# Fitting a Minibinder to a Hydrophobic Patch on a Polyketide Cyclase

The surface covered by the binder was a largely hydrophobic patch on a polyketide cyclase from *Pigmentibacter*, formed by a helix and neighbouring loops. An 88-residue minibinder met it with its first helix and its third and fourth strands.

Target sequence: MAKKTRGRCIIVNIVTIGGVMWRYKYEKTYENIEKKTIWELWSDIENWKKWNPGIKDSKLNGSFSEGSTFTLITLEGREVNLKLIEVVKEHKFVDCTQLPGAKMYGIHEIIPEKNGVRLVTIIKIEGILTFLWKRIIGNKIVQKIPQQTENLVELAKKT

Starting binder sequence: DEAIREYAREIAEEVREELDEDGVPYKVYKVRNDDGRWFAIVAKGFVVFLNENTGAIKIYPKDGDDLDEEEIEELLENKGFEFEEEEE

Folding the sequences together gives this model.
Amino acid sequence: MAKKTRGRCIIVNIVTIGGVMWRYKYEKTYENIEKKTIWELWSDIENWKKWNPGIKDSKLNGSFSEGSTFTLITLEGREVNLKLIEVVKEHKFVDCTQLPGAKMYGIHEIIPEKNGVRLVTIIKIEGILTFLWKRIIGNKIVQKIPQQTENLVELAKKT
Amino acid sequence: DEAIREYAREIAEEVREELDEDGVPYKVYKVRNDDGRWFAIVAKGFVVFLNENTGAIKIYPKDGDDLDEEEIEELLENKGFEFEEEEE
């Protein structure tokens, strides 16, 4: 009997131009994946390069909890300093970084599904230079998010 | 080429319009380095460089809140830029 339970992809691109704000959302449902496994990979910041090819290195300062900071080194050698501003175990975390003229947020959610999870990634940029940062970083990030999510899930299946 | 120069000008105008709408003081300069000619838009907290030859955009933080000409000159020189004569 052919399986009904292939992963379904629901891609929602929401671009809101409300004054000085830009927002992108990607979500996809994956079957036979547990929220705990995804959470363990997300909270293990120092191993993000295993599924996020844009990261050369990463370091968490302290625990994976609200208020902690972490640093990413991109493949281009750029150092990005981020703060965890919200952490809800096995459900959601939000990171925030200060850019010249803007703030950028990464919002990451795990939504339980009947036989798996729905993974949600939201990128938000707000500030007076939002439209510039959208062009410089935002467009690059949104192109990479689907593959990053697939890599994450592939790694989760091997764990 | 002319399309890239026009694109850079368009982005510079968008930046200036946003700053004007929010009442944020700024100064605009024409500068150059080894990568060509650039618009430099200097405001409180940041500087935006727009390359007229390539369309590249660079944004840096700026220390200090004022738009003192001497400090701006020092900032641009530290980034490897020289002022171009002419043009607002």

The target's loops presented Pro100, Gly101, Ile128 and Leu129, and its helix presented Phe131, Leu132, Trp133, Ile136 and the positively charged Arg135. All structures and effects on binding were computed rather than measured. Each design introduced replacements into the best binder so far, called the parent, and was compared with it.

## The first helix and fourth strand

The design Glu18→Trp/Ile57→Phe was predicted to bind far worse. In the parent, helix residue Glu18 lay against target Ile128, and strand residue Ile57 against target Leu132 and Ile136. The new binder could not be placed reliably. Two aromatic rings may have crowded the interface, but their effects could not be separated.

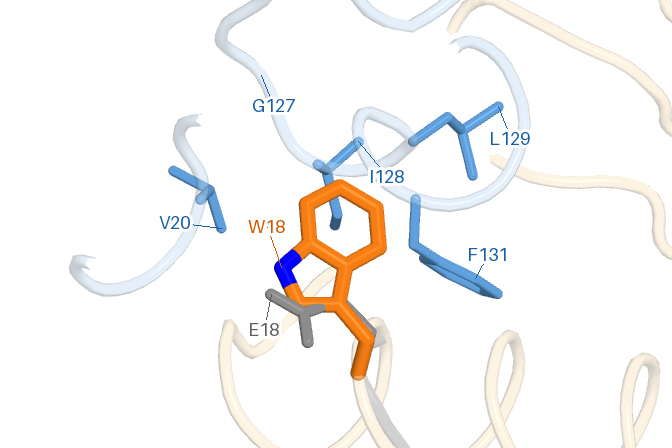
Glu18→Trp is overlaid on the parent's pose, with the old side chain gray, the new one orange, and target residues including Ile128 and Phe131 blue. Each close-up shows one of several predicted models, with close polar atoms joined by dashes; the text follows the consensus of the predictions, so the two can differ.

Glu18→Ile/Pro61→Ser was predicted to be severely damaging. Binder Pro61, on the fourth strand, had rested on target Pro100, and no dependable complex emerged after the change. Losing this contact between rings was a plausible cause, as was putting a β-branched residue in the helix.

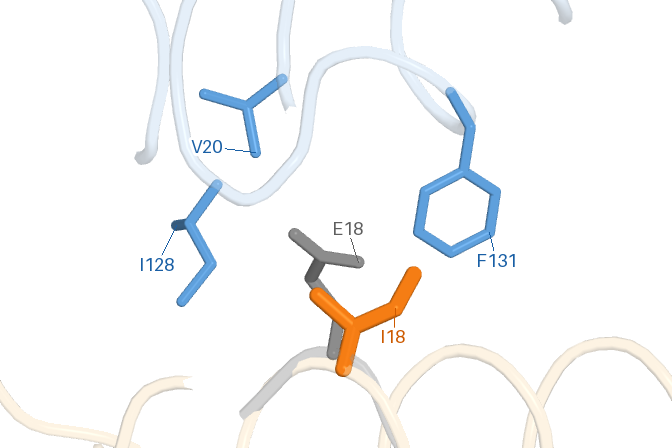
Glu18→Ile is overlaid on the parent's pose near target Val20, Ile128 and Phe131.

With Val15→Thr, predicted binding was improved, and the design became the parent. Valine had contacted target Phe131 and Leu132 from the helix, whereas threonine, similar in shape but more polar, kept only Phe131. Binder Ile57 gained contact with target Arg135, and binder Val24 left target Ile128. This suggested a small repositioning, although the contacts did not clearly explain the gain.

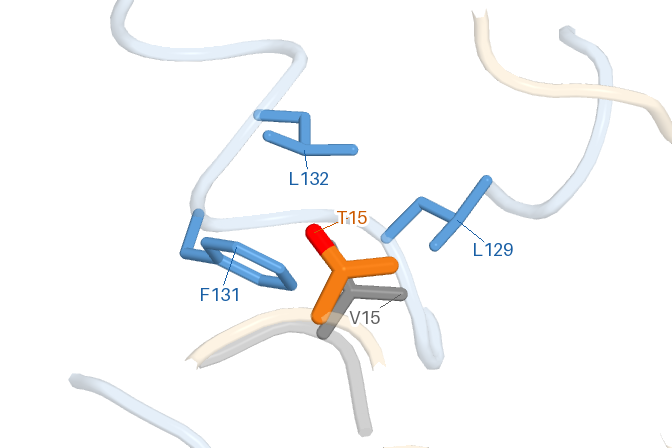
Val15→Thr is shown with target Leu129, Phe131 and Leu132.

Ile59→Leu reduced predicted binding. From the fourth strand, isoleucine had reached target Pro100, Leu129, Leu132, Trp133 and Ile136. Leucine missed Leu129 and Ile136, while binder Ile57 and Pro61 lost target Arg135 and Pro100, respectively. Because the two side chains are isomers, the difference probably lay in how their branching fitted the surface.

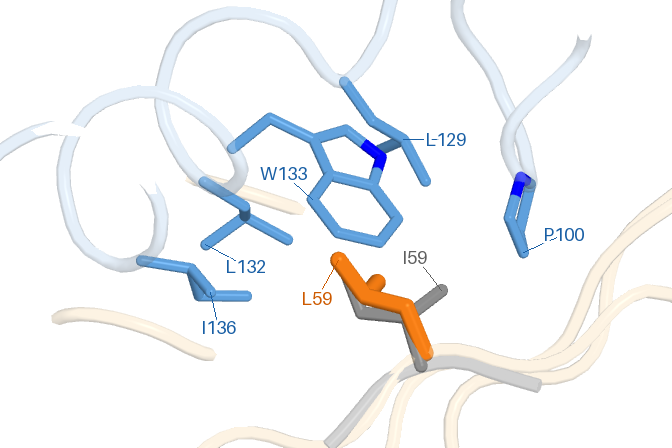
Ile59→Leu is shown among target Pro100, Leu129, Leu132, Trp133 and Ile136.

The helix pair Ile11→Asp/Glu18→Leu was predicted to be advantageous and was carried forward. Ile11 had leaned on target Arg135, whereas aspartate formed a salt bridge with it and also contacted target Phe131 and Leu132. Binder Glu14 lost its own bridge to that arginine. At position 18, glutamate had touched target Phe131 in this parent, and leucine covered both Phe131 and Ile128. Either the new charge pairing or the added hydrophobic contact could have helped.

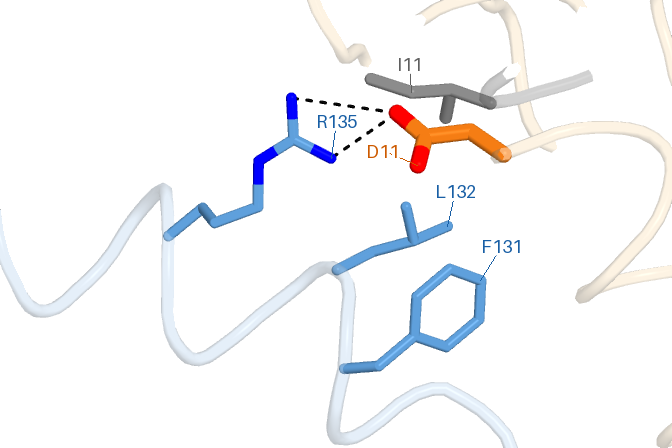
Ile11→Asp is shown beside target Phe131, Leu132 and Arg135.

## Around the target's helix

Glu14→Met/Ile57→Met was predicted to be very harmful. Met14 retained the contact with target Phe131, and Met57 those with target Leu132 and Ile136, but binder Phe46 lost target Pro100 and Ile128. The flexible methionines may have altered how the binder sat, weakening its packing elsewhere.

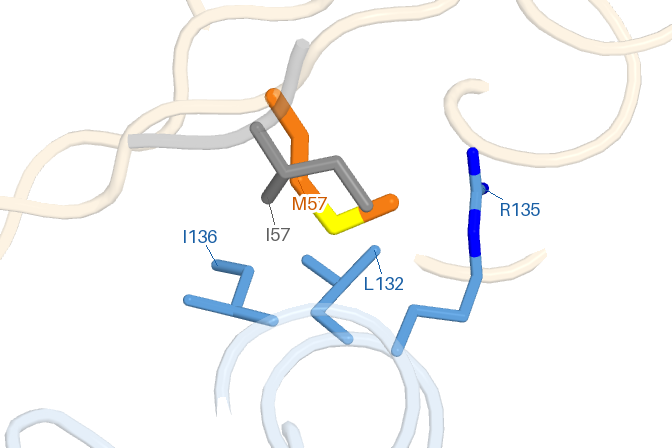
Ile57→Met is shown with target Leu132, Arg135 and Ile136.

After Val48→Ile/Ile57→Asp, predicted binding was greatly reduced, and the binder's placement became uncertain. Val48, on the third strand, had contacted target Leu129 and Leu132, while Ile57 covered target Leu132 and Ile136. Burying a carboxylate against such hydrocarbon side chains was probably costly, although extra bulk at position 48 may have contributed.

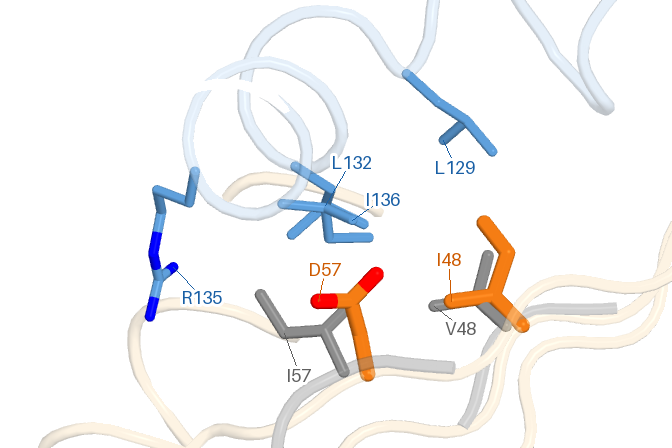
Val48→Ile/Ile57→Asp is overlaid on the parent's pose near target Leu129, Leu132, Arg135 and Ile136.

The design Tyr7→Glu/Glu14→Arg was predicted to bind better and became the parent. Tyr7, early in the helix, had no steady partner, but glutamate formed a salt bridge with target Arg135 alongside binder Asp11. Arg14 lay against target Phe131, as Glu14 had. The added bridge was an attractive explanation, but neither replacement was tested alone.

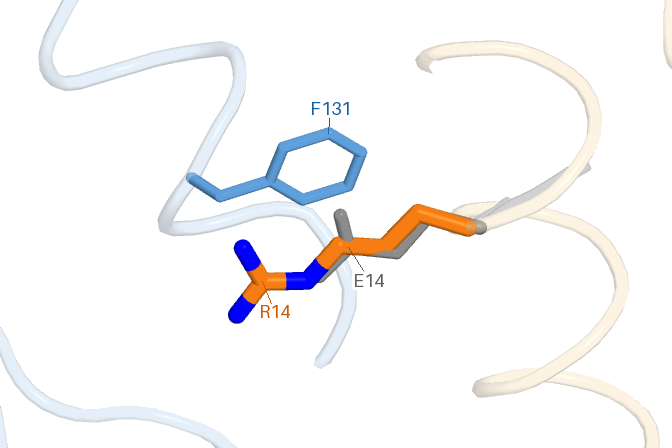
Glu14→Arg is shown next to target Phe131.

## The binder's two helices

Asp20→Glu/Leu76→Phe left predicted binding essentially unchanged, and the parent was retained. These positions, on the first and second helices, made no persistent target contact before or after. Binder Phe46 lost target Ile128, so that contact alone appeared dispensable.

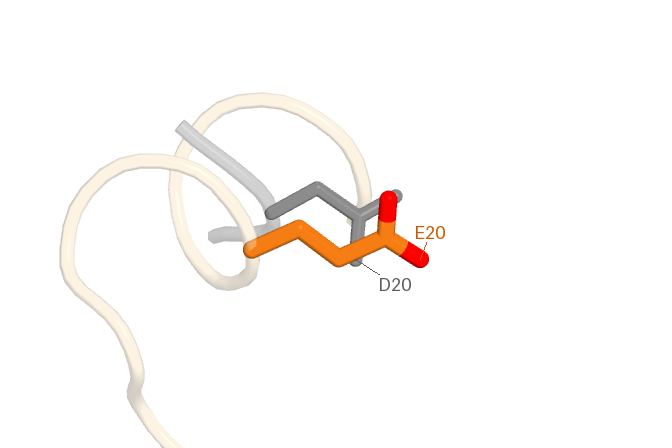
Asp20→Glu is shown with no target residue near enough to be drawn.

## Where the target's loops meet its helix

Leu18→Val/Phe46→Asn was predicted to be highly damaging, and no trustworthy arrangement was found. From the third strand, Phe46 had spanned target Pro100, Gly101, Ile128 and Leu129, while Leu18 covered target Ile128 and Phe131. A small polar amide probably could not substitute for the broad ring, and valine also shortened the helix's reach.

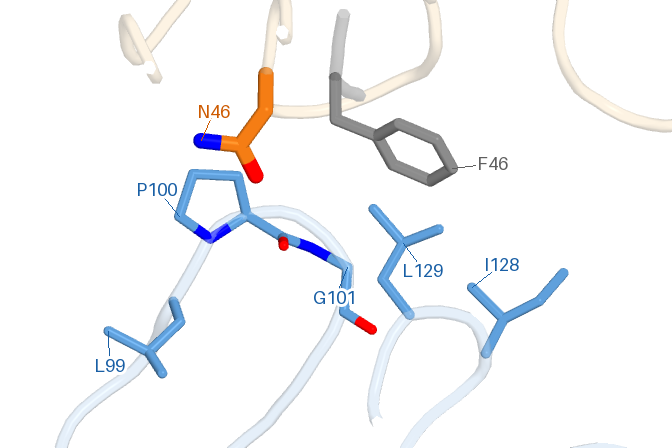
Phe46→Asn is overlaid on the parent's pose near target Pro100, Gly101, Ile128 and Leu129.

Thr15→Glu sharply reduced predicted binding and left the complex poorly defined. Threonine had only grazed target Leu129, Phe131 and Leu132 in this parent. A longer, charged side chain would probably have been pushed among these nonpolar groups, so light contact did not imply freedom to vary.

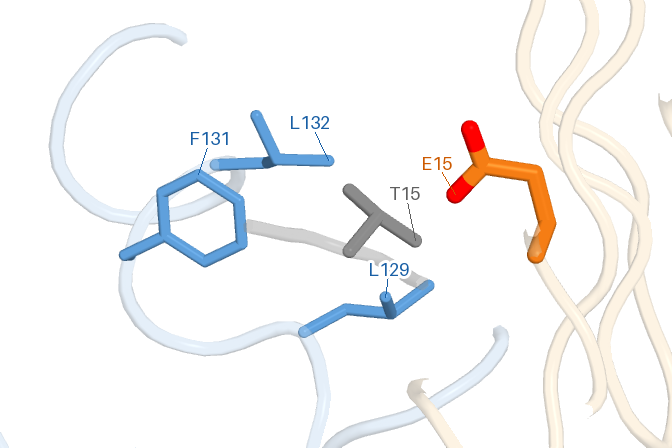
Thr15→Glu is overlaid on the parent's pose beside target Leu129, Phe131 and Leu132.

With Leu19→Trp/Pro61→Leu, the binder was predicted to bind much worse and had no reliable position on the target. Helix residue Leu19 had contacted target Ile128, and Pro61 had met target Pro100. Both replacements added bulk that may not have fitted. Both designs lacking Pro61 fared badly, but each carried another change.

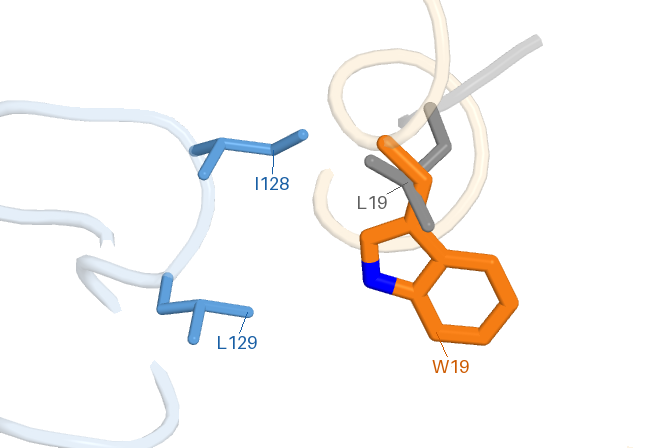
Leu19→Trp is shown with target Ile128 and Leu129.

Asp11→Leu was predicted to be tolerated, with no clear gain, and was not adopted. Leucine contacted target Phe131 and Arg135 but gave up the salt bridge, and both it and binder Leu50 lost target Leu132. Nonpolar packing may have compensated, particularly with binder Glu7 still available to pair with the arginine.

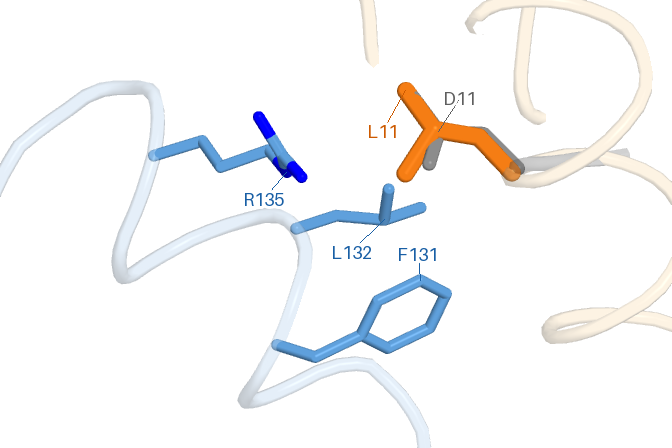
Asp11→Leu is shown near target Phe131, Leu132 and Arg135.

Thr15→Trp/Leu18→Tyr was predicted to be severely harmful, yielding no credible complex. Thr15 had sat lightly against target Leu129, Phe131 and Leu132, and Leu18 against target Ile128 and Phe131. Large rings on successive helical turns may have held the binder away from this surface.

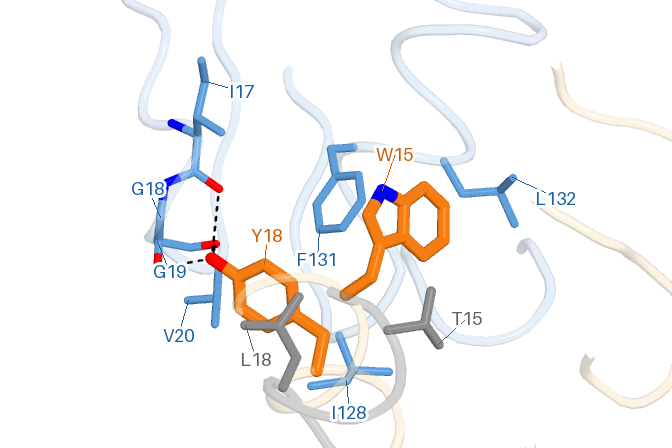
Thr15→Trp/Leu18→Tyr is shown with target residues including Val20, Ile128, Phe131 and Leu132.

The strand design Phe46→Met/Tyr60→His was predicted to bind worse. Methionine kept target Pro100 and Gly101 but lost Ile128 and Leu129, and binder Leu18, Leu19 and Asp22 also parted from target Ile128. Position 60 merely brushed target Pro100 in either form. The missing phenyl ring therefore seemed the likelier cause, although it was not isolated.

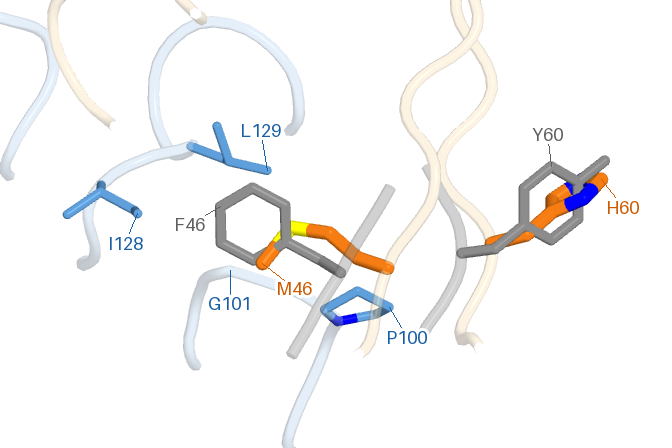
Phe46→Met/Tyr60→His is shown beside target Pro100, Gly101, Ile128 and Leu129.

## Beside target Phe131 and Arg135

For Asp11→Trp, predicted binding was greatly reduced. Tryptophan still touched target Phe131, Leu132 and Arg135, but the salt bridge disappeared, as did the contact of binder Leu50 with target Leu132. Leucine at position 11 had incurred both losses harmlessly, so the indole's bulk was the more probable problem.

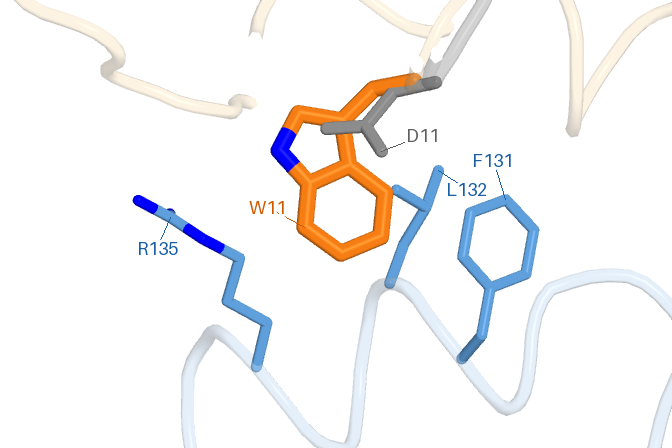
Asp11→Trp is shown with target Phe131, Leu132 and Arg135.

Ile57→Val was predicted to be harmless but did not displace the parent. Valine kept target Leu132 and Ile136 while losing Arg135, and binder Val48 lost target Leu132. A compact, β-branched hydrophobic side chain apparently sufficed at this strand position.

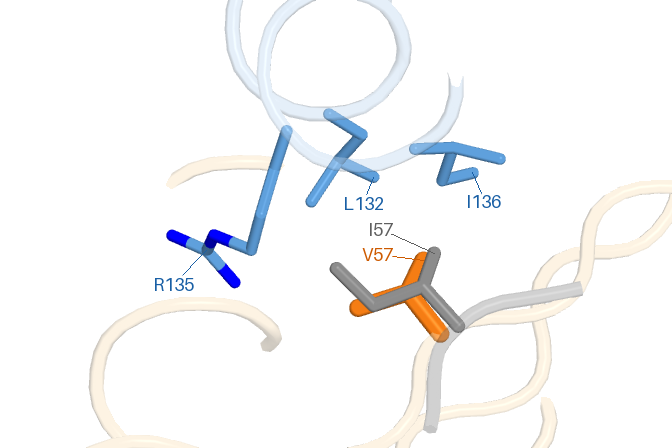
Ile57→Val is shown near target Leu132, Arg135 and Ile136.

With Leu18→His, predicted binding was about unchanged, and leucine was kept. Both residues contacted target Ile128 and Phe131, suggesting that a moderately sized polar ring could supply comparable packing.

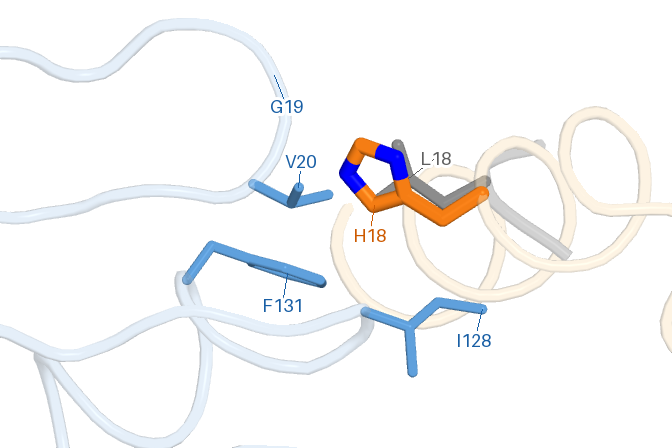
Leu18→His is shown beside target Gly19, Val20, Ile128 and Phe131.

## The whole interface

The best design carried Tyr7→Glu/Ile11→Asp/Glu14→Arg/Val15→Thr/Glu18→Leu, all in the first helix. It was predicted to bind far better than the starting binder, and its interface was modelled with confidence.

Final binder sequence: DEAIREEAREDAERTRELLDEDGVPYKVYKVRNDDGRWFAIVAKGFVVFLNENTGAIKIYPKDGDDLDEEEIEELLENKGFEFEEEEE

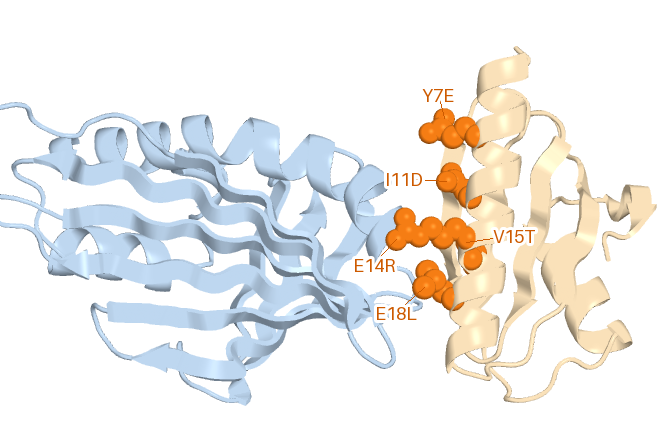
The final complex is shown with the target pale blue, the binder pale orange, and side chains that differ from the start as orange spheres.

The predictions favored a closely fitted hydrophobic face on the binder's strands. Phe46 spanned the target's loops and Pro61 met target Pro100, while binder Val48, Leu50, Ile57 and Ile59 gathered around target Leu132. Position 59 preferred isoleucine to leucine, and position 57 accepted isoleucine or valine.

On the binder's helix, they favored a small, uncharged threonine at 15, leucine or histidine at 18, and aspartate or leucine at 11. Binder Glu7, paired with target Arg135, was favored together with Arg14 against target Phe131, while binder Leu19 and Asp22 remained against target Ile128.

The clearest things to avoid were glutamate at 15 and tryptophan at 11. Paired replacements also argued, less directly, against large aromatic residues at 15, 18 and 19, against aspartate, methionine or phenylalanine at 57, and against removing Phe46 or Pro61.